# Editing a minibinder against a Tenebrioninae MD-2-related protein

The target was the MD-2-related lipid-recognition domain-containing protein from Tenebrioninae.

Target sequence: MKKLLTFLKLVILVQQSFSAFMKNKYVAEVEAFQTCPDHPKPVNPITNIKFVAHNRTHKTLGYDITYNRALDEKVGGAVTVERWGDGGWISIPFIGFQKNICKYMSRHLKSFWVEYYEHMGVEHPERCPIPKGNYSLRNYIFSATEMNLPFWSGRFKFTTKYEDVDTKEVIFCCVQTVKVTEIY

Starting binder: SREETFDELWDEYIKESGDPENPIVIQIFNLGYNGKDEDVDAFLASLEGASDEQKELVREAVDVLRELLDE

Folding the sequences together gives this model.
């Protein structure tokens, strides 16, 4: 009881203390997108990756995904982040491994998850599981605001990996480099 | 279970008018559930512009969450 109240007070104070922190405007540009090097085709379901300039400051991303199984409670995942620093890439914890990645994302990064799978053509992106199927992402612009991440300006590398929680079979793996710039 | 406790604590945070999309709070939950001390240190270092007081609040919240998850 007392520890619960202490925790709740602490996280509400954190929310209040960092509120100005999250009011800054940022634009994110994906500079590179690829499948993970250690998970070659045909294991990785991502094909036909394309970048298309939308305007001078934005690029759109497209690719096809074939999920040969649903992203259900047997599918876990993680997103790791590195930020470019003076000595190279520096690891930043982001989303540690979650045993049910669909449940996690649909609860904690819902705006991003729903928008992403809506663009992919998933009929009910707010529901788990994401069904098995063939999906296409077209002319997609990643938004740092939609992810609601505490990033400052910089260059970031995101590695996203989904796997079967029991067998560790890779279901999805990509690496993307994102440049985040503050808007004045 | 740790997973059930995690979900209950998140639901209590929302009941207390917590923002479900606050990225700092989301990371507190992740670091408490999965993170090591090295992960907490790296996250705090990434918060350029945050004061030492702000960083200490985050560290305390992670520590209390770890204790709650281990009960």
């Amino acid at each position: 009881m007392k520890k619960l109240l202490t925790f709740l007070k602490l996280v509400i104070l954190v929310q209040q203390s960092f509120s100005a922190f999250m009011k800054n405007k940022y634009v994110a540009e994906v500079e590179a997108f690829q499948t993970c090097p250690d998970h070659p085709k045909p294991v990785n379901p991502i094909t036909n990756i394309k970048f298309v300039a939308h305007n001078r400051t934005h690029k759109t991303l497209g690719y096809d995904i074939t999920y040969n199984r649903a992203l259900d409670e047997k599918v876990g995942g993680a997103v790791t982040v590195e930020r470019w620093g003076d000595g190279g890439w520096i690891s930043i914890p982001f989303i540690g491994f979650q045993k049910n990645i669909c449940k996690y994302m649909s609860r904690h990064l819902k705006s991003f998850w729903v928008e992403y799978y809506e663009h992919m053509g998933v009929e009910h992106p707010e529901r788990c599981p994401i069904p098995k199927g063939n999906y296409s992402l077209r002319n997609y612009i990643f938004s740092a605001t939609e992810m609601n991440l505490p990033f400052w300006s910089g260059r970031f590398k995101f590695t996203t990996k989904y796997e079967d929680v029991d067998t560790k079979e890779v279901i999805f793996c990509c690496v993307q480099t994102v440049k985040v710039t503050e808007i004045y | 279970s740790r997973e059930e406790t995690f979900d209950e604590l998140w639901d209590e945070y929302i009941k207390e008018s917590g923002d479900p999309e606050n990225p700092i709070v989301i990371q507190i939950f992740n670091l408490g559930y999965n993170g090591k001390d090295e992960d907490v240190d790296a996250f705090l270092a990434s918060l350029e512009g945050a004061s030492d007081e702000q960083k200490e609040l985050v560290r305390e919240a992670v520590d209390v969450l770890r204790e709650l998850l281990d009960e």

Nothing was measured at the bench; every structure and outcome here is a computed prediction.

Trial 1. With F6R+P23I, the binder was predicted to bind better than the starting design. Phe6, in its first helix, had only grazed target His108, whereas Arg6 hydrogen-bonded to target Gln98. In helix 2, Ile23 kept proline's contact with target Pro150 but traded Met22, Asn148 and Leu149 for Phe94. Either edit may have helped, and both were carried forward in the parent, the best design so far.

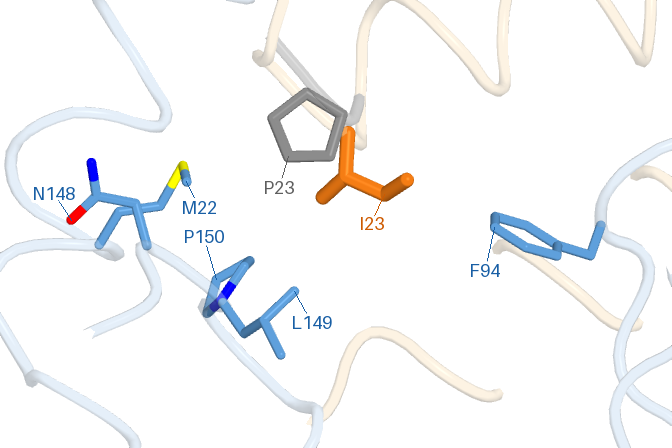
P23I, with the old side chain gray, the new one orange, and target Met22, Phe94, Asn148, Leu149 and Pro150 blue. In every panel, a dashed line is a polar contact in that particular model; the description keeps to bonds found in a majority of the models.

Trial 2. Variant W10D+E60L had lower predicted affinity than the parent. Asp10 stayed against target His108 and added a hydrogen bond, while Leu60, in helix 4, lay against target Leu10 as glutamate had. A small charged group may have been poor compensation for tryptophan's broad ring, though neither edit was tested alone.

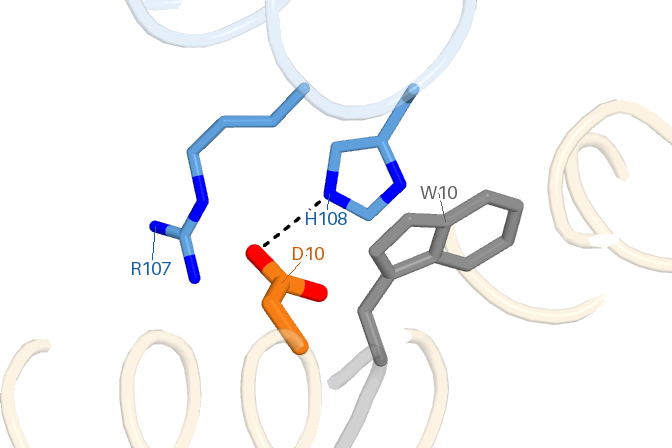
W10D beside target Arg107 and His108.

Trial 3. Modelled binding after F43Y+V64L was much stronger. Val64 had rested on target Phe7 and Leu10; the longer leucine met Lys3, Thr6 and Phe7 along the target's N-terminal helix. In binder helix 3, Phe43 had brushed target Pro93, and tyrosine added only glancing contacts with Ile92 and Trp152. These modest shifts did not readily explain so large a gain. The pair joined the parent.

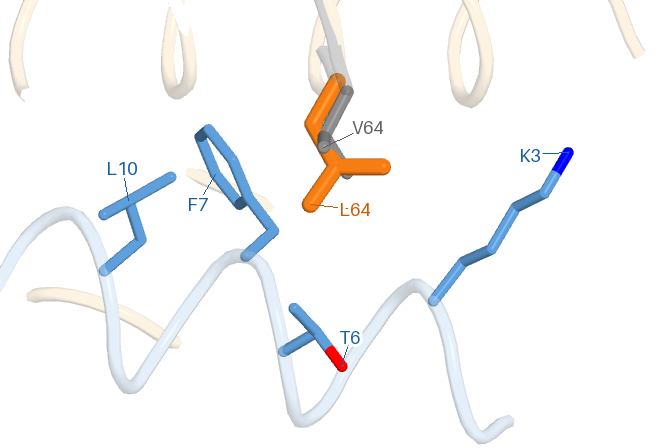
V64L with target Lys3, Thr6, Phe7 and Leu10.

Trial 4. As for N30P, the binder was expected to bind about as well as before. Asn30, in helix 2, had hydrogen-bonded to target Tyr104 and the Phe94 backbone, and proline made neither bond. New contacts elsewhere, including binder Trp10 against target Arg107, may have offset the loss. The edit was not kept.

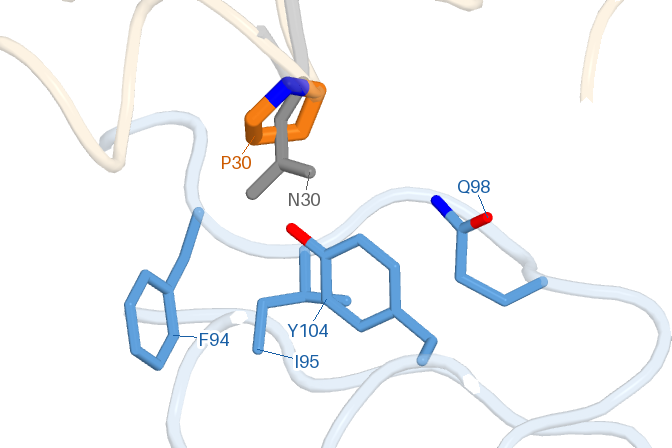
N30P near target Phe94, Ile95, Gln98 and Tyr104.

Trial 5. The E48Y variant fell below the parent in computed affinity. Glu48, in a binder loop, had formed a salt bridge with target Arg83. Tyrosine instead lay against target Trp152 and made a backbone hydrogen bond to it. The charge pair was apparently worth more than the aromatic contact.

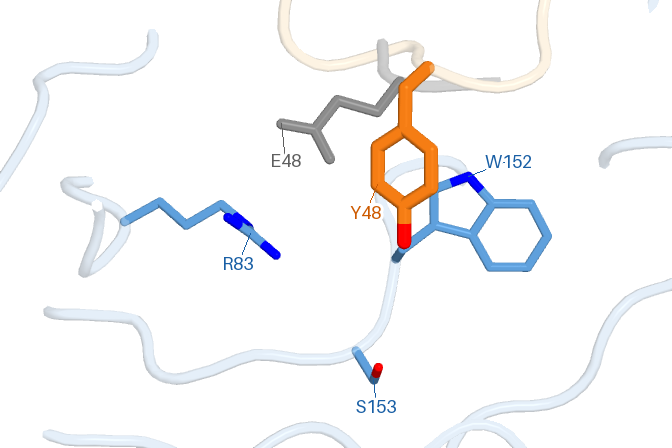
E48Y with target Arg83, Trp152 and Ser153.

Trial 6. Predicted binding after E48Y+L68F was weaker. The salt bridge to target Arg83 disappeared again, and Tyr48 only skimmed target Phe21 and Trp152. In helix 4, Phe68 covered the same target residues as leucine had: Lys3, Leu4 and Phe7. Given the previous trial, the missing acid was the likelier cause.

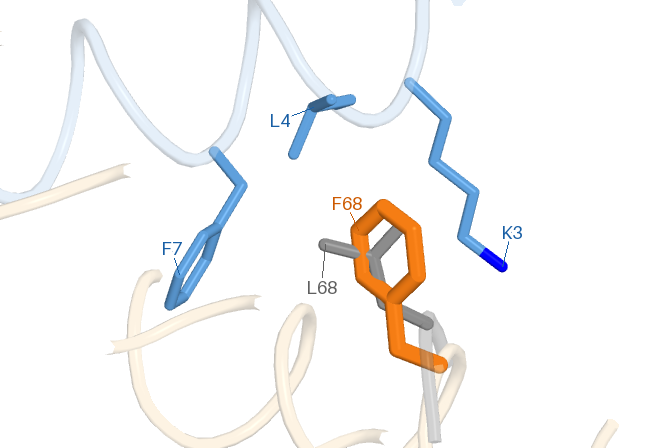
L68F against target Lys3, Leu4 and Phe7.

Trial 7. With N34T+Y43M, the binder ended up binding worse in the prediction. Its loop residue Asn34 had hydrogen-bonded to the backbone of target Phe97, a bond the shorter threonine did not make. Met43 had only faint contact with target Pro93, and binder Gln27 lost its bond to the target's Phe94 backbone. A looser hold on this target loop was a plausible cause.

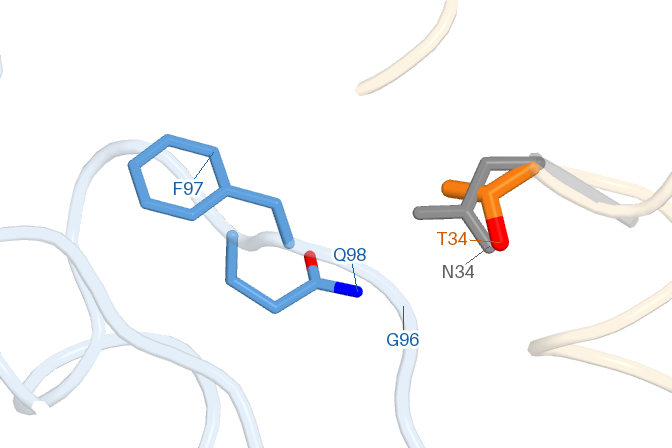
N34T beside target Gly96, Phe97 and Gln98.

Trial 8. Variant N34D+L57M showed decreased modelled affinity relative to the parent. Aspartate resembles asparagine in shape but lacks its hydrogen-bond donor, which may explain why the bond to the target's Phe97 backbone vanished. In helix 4, Met57 touched target Leu10 and Val14 in place of Leu13. Either change could have been responsible.

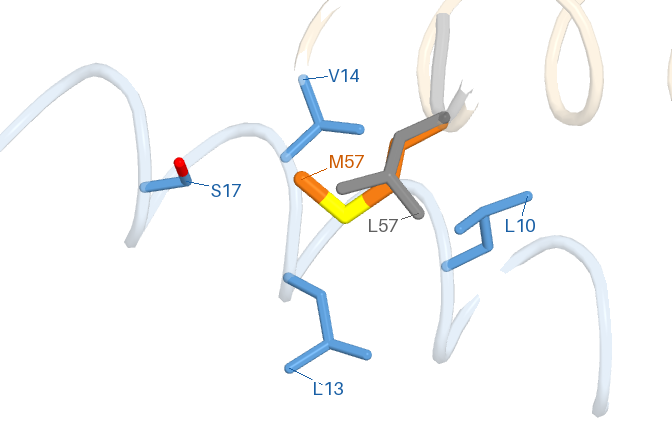
L57M among target Leu10, Leu13, Val14 and Ser17.

Trial 9. Binding after I24W+Y43S was computed to be weaker. Ile24, in helix 2, had sat against target Val14 and Phe18; tryptophan kept Phe18 but exchanged Val14 for Pro150. Ser43 lost tyrosine's light touch on target Trp152. Binder Gln27 and Asn34 also lost their bonds to the backbone of target Phe94 and Phe97, suggesting that the size changes disturbed the fit along that loop.

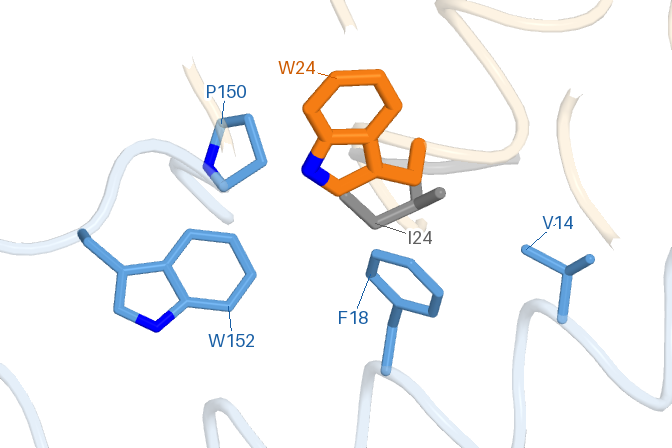
I24W with target Val14, Phe18, Pro150 and Trp152.

Trial 10. As for E16K+I28F, the binder was predicted to bind worse. In helix 1, Lys16 met target Leu8 where glutamate had met Ile12. In helix 2, Phe28 added target Phe7 and Val11 to isoleucine's contact with Val14. However, binder Gln27 and Asn30 both lost hydrogen bonds to the target's Phe94 backbone, perhaps because the larger ring displaced their helix.

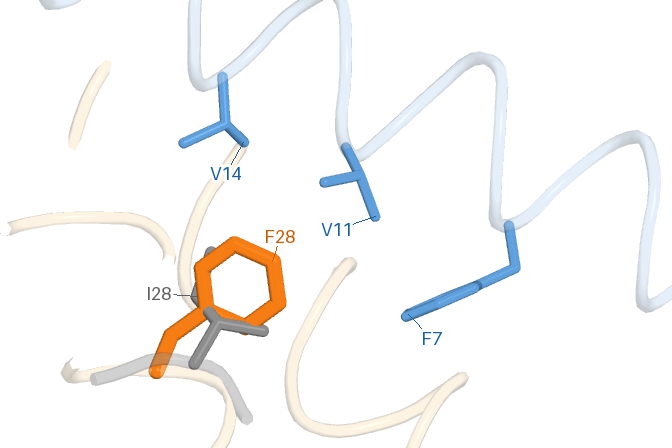
I28F against target Phe7, Val11 and Val14.

Trial 11. Putting L64M on the binder lowered its expected affinity relative to the parent. Methionine retained target Thr6 and Phe7 but lost Lys3, and nearby binder Leu68 came away from target Leu4. A flexible, unbranched side chain may have sat less snugly against this helix.

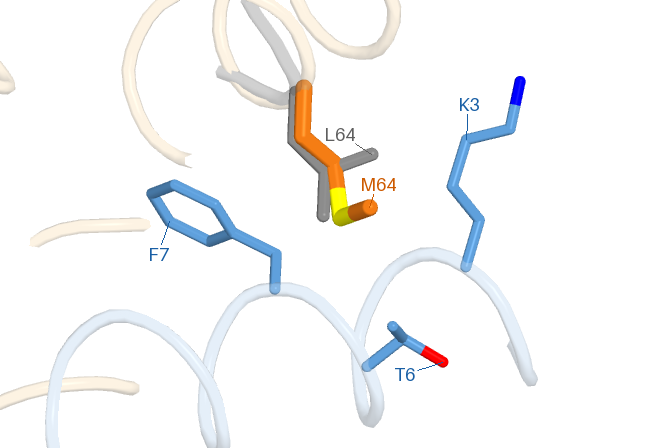
L64M beside target Lys3, Thr6 and Phe7.

Trial 12. Modelled binding after N22V+I23V was weaker. Just before helix 2, Val22 settled against target Gln15, which asparagine had hardly reached, while position 23 moved from target Asn148 to Leu149 and Phe151. Farther along, binder Gln27 and Asn34 lost their bonds to the backbone of target Phe94 and Phe97, possibly outweighing the local gains.

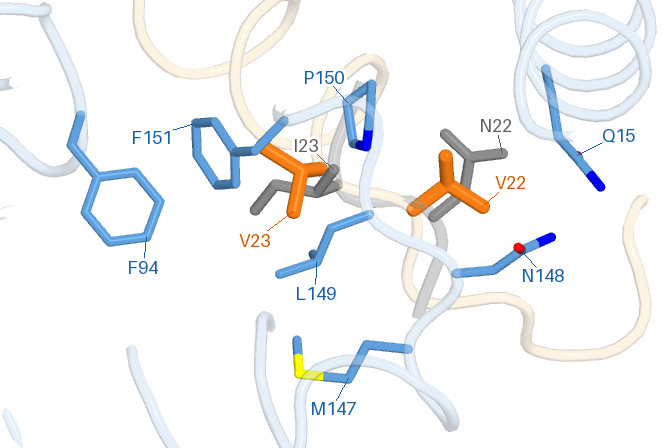
N22V+I23V with target residues including Gln15, Asn148, Leu149 and Phe151.

Trial 13. With E21R+F29L, the binder was predicted to bind about as well as the parent. Loop residue Glu21 had hydrogen-bonded to target Ser111; arginine turned to target Thr145, Glu146 and Asn148, forming a salt bridge with Glu146. In helix 2, Leu29 preserved the contact with target Phe7. The extra contacts brought no evident net benefit, and the parent stayed.

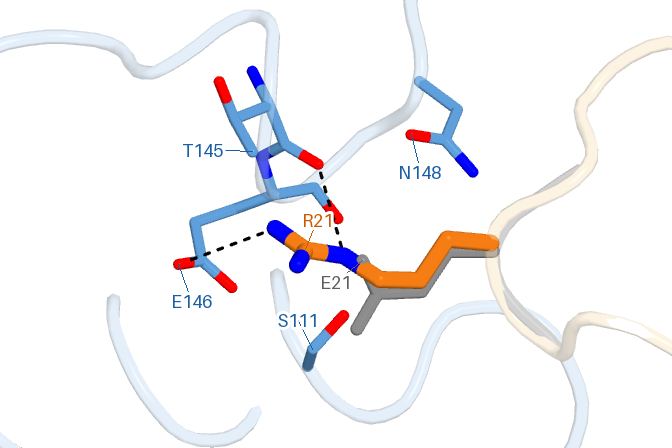
E21R with target Ser111, Thr145, Glu146 and Asn148.

Trial 14. Variant Q27M had higher computed affinity than the parent. Glutamine, in helix 2, had hydrogen-bonded to the backbone of target Pro93 and Phe94. Methionine gave up those bonds and nestled against both residues, while binder Trp10 gained packing with target Arg107, and binder Asn34 with target Gly96. A nonpolar chain probably suited the proline and phenylalanine rings better than an amide, which is costly to remove from water. This design became the parent.

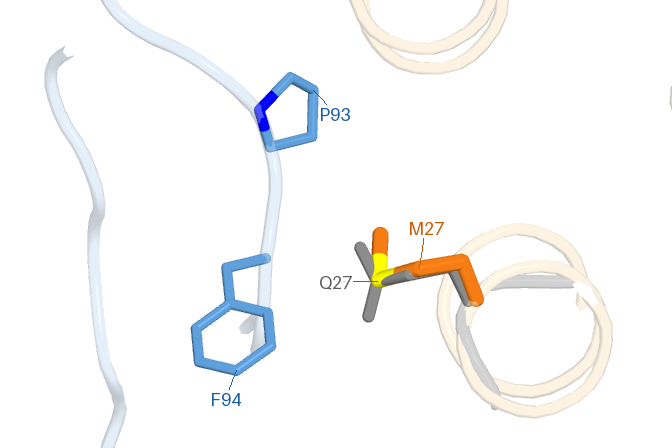
Q27M against target Pro93 and Phe94.

Trial 15. Predicted binding after E21D was essentially the same. The shorter acid kept the hydrogen bond to target Ser111 and added a backbone bond to target Asn148. Together with the arginine variant, this suggested a tolerant loop position. The parent kept Glu21.

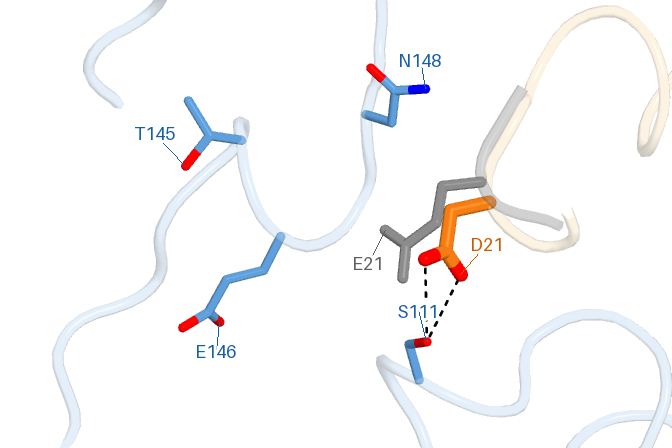
E21D near target Ser111, Thr145, Glu146 and Asn148.

Trial 16. As for I24F, the binder ended up roughly level with the parent in modelled binding. Phenylalanine stayed on target Phe18 and swapped Val14 for Phe21 and Met22, while binder Tyr13 and Asp19 lost hydrogen bonds to target Gln15. The gains and losses seemed to cancel, and Ile24 was retained.

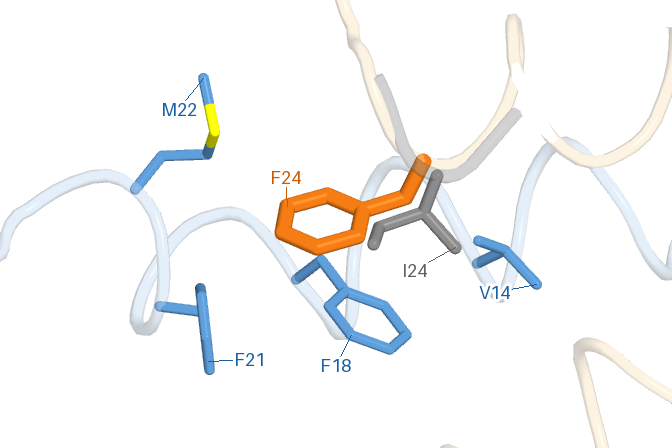
I24F among target Val14, Phe18, Phe21 and Met22.

Trial 17. The R6A+Y43F variant had lower predicted affinity than the parent. Alanine lost Arg6's hydrogen bond to target Gln98 and its contact with His108, and neighboring binder Asp7 lost its bond to that histidine. Phe43 rested on target Pro93 just as tyrosine had. The contacts pointed toward position 6, but a role for tyrosine's hydroxyl could not be excluded.

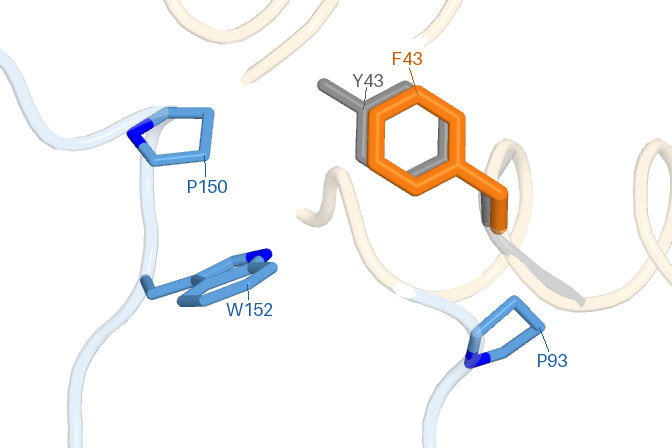
Y43F with target Pro93, Pro150 and Trp152.

Trial 18. Computed binding after E48D+L64V was about the same. Asp48 preserved the salt bridge with target Arg83, and Val64 returned to target Phe7 and Leu10. This hinted that Tyr43 had mattered more in trial 3 than its contacts suggested, although aspartate could have masked a cost of losing leucine. Neither edit was kept.

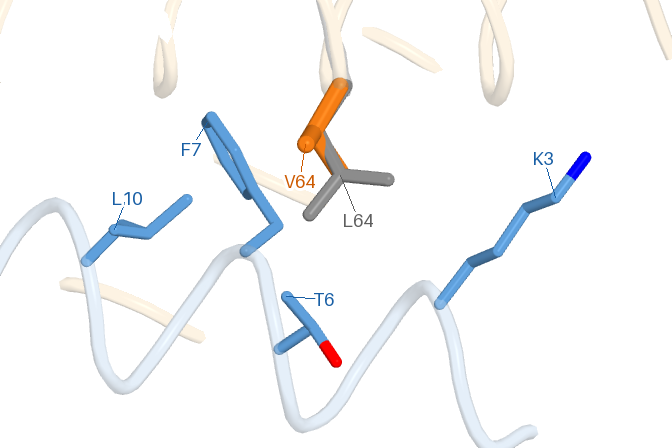
L64V beside target Lys3, Thr6, Phe7 and Leu10.

The best design came from trial 14. It carried F6R+P23I+Q27M+F43Y+V64L and was predicted to bind far better than the start, with a confidently modelled interface.

Final binder: SREETRDELWDEYIKESGDPENIIVIMIFNLGYNGKDEDVDAYLASLEGASDEQKELVREAVDLLRELLDE

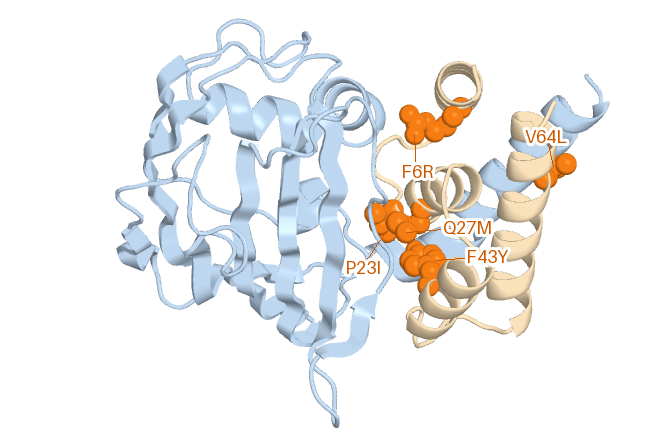
The final complex, with the target pale blue, the binder pale orange and side chains that differ from the start as orange spheres.

The predictions favor a binder that covers the target's N-terminal helix, especially Phe7, Val11, Val14 and Phe18, with nonpolar side chains at binder positions 24, 28, 29, 64 and 68. Along the target loop from Pro93 to Phe97, they favor methionine at binder position 27, the only gain isolated to one edit, and asparagine at 34 for its hydrogen bond to the backbone. Binder position 48 appears to need an acid facing target Arg83. Binder Arg6, Ile23, Tyr43 and Leu64 are worth keeping, though they arrived in pairs, while position 21 seems to accept either charge.

The clearest edits to avoid are E48Y and L64M, each of which weakened predicted binding alone. Paired edits argue less firmly against shrinking binder Arg6 or Trp10, replacing Asn34 or Tyr43, or placing tryptophan at 24 or phenylalanine at 28. Several designs added contacts while loosening their hold on the target's Pro93 to Phe97 loop, and the predictions generally did not favor that trade.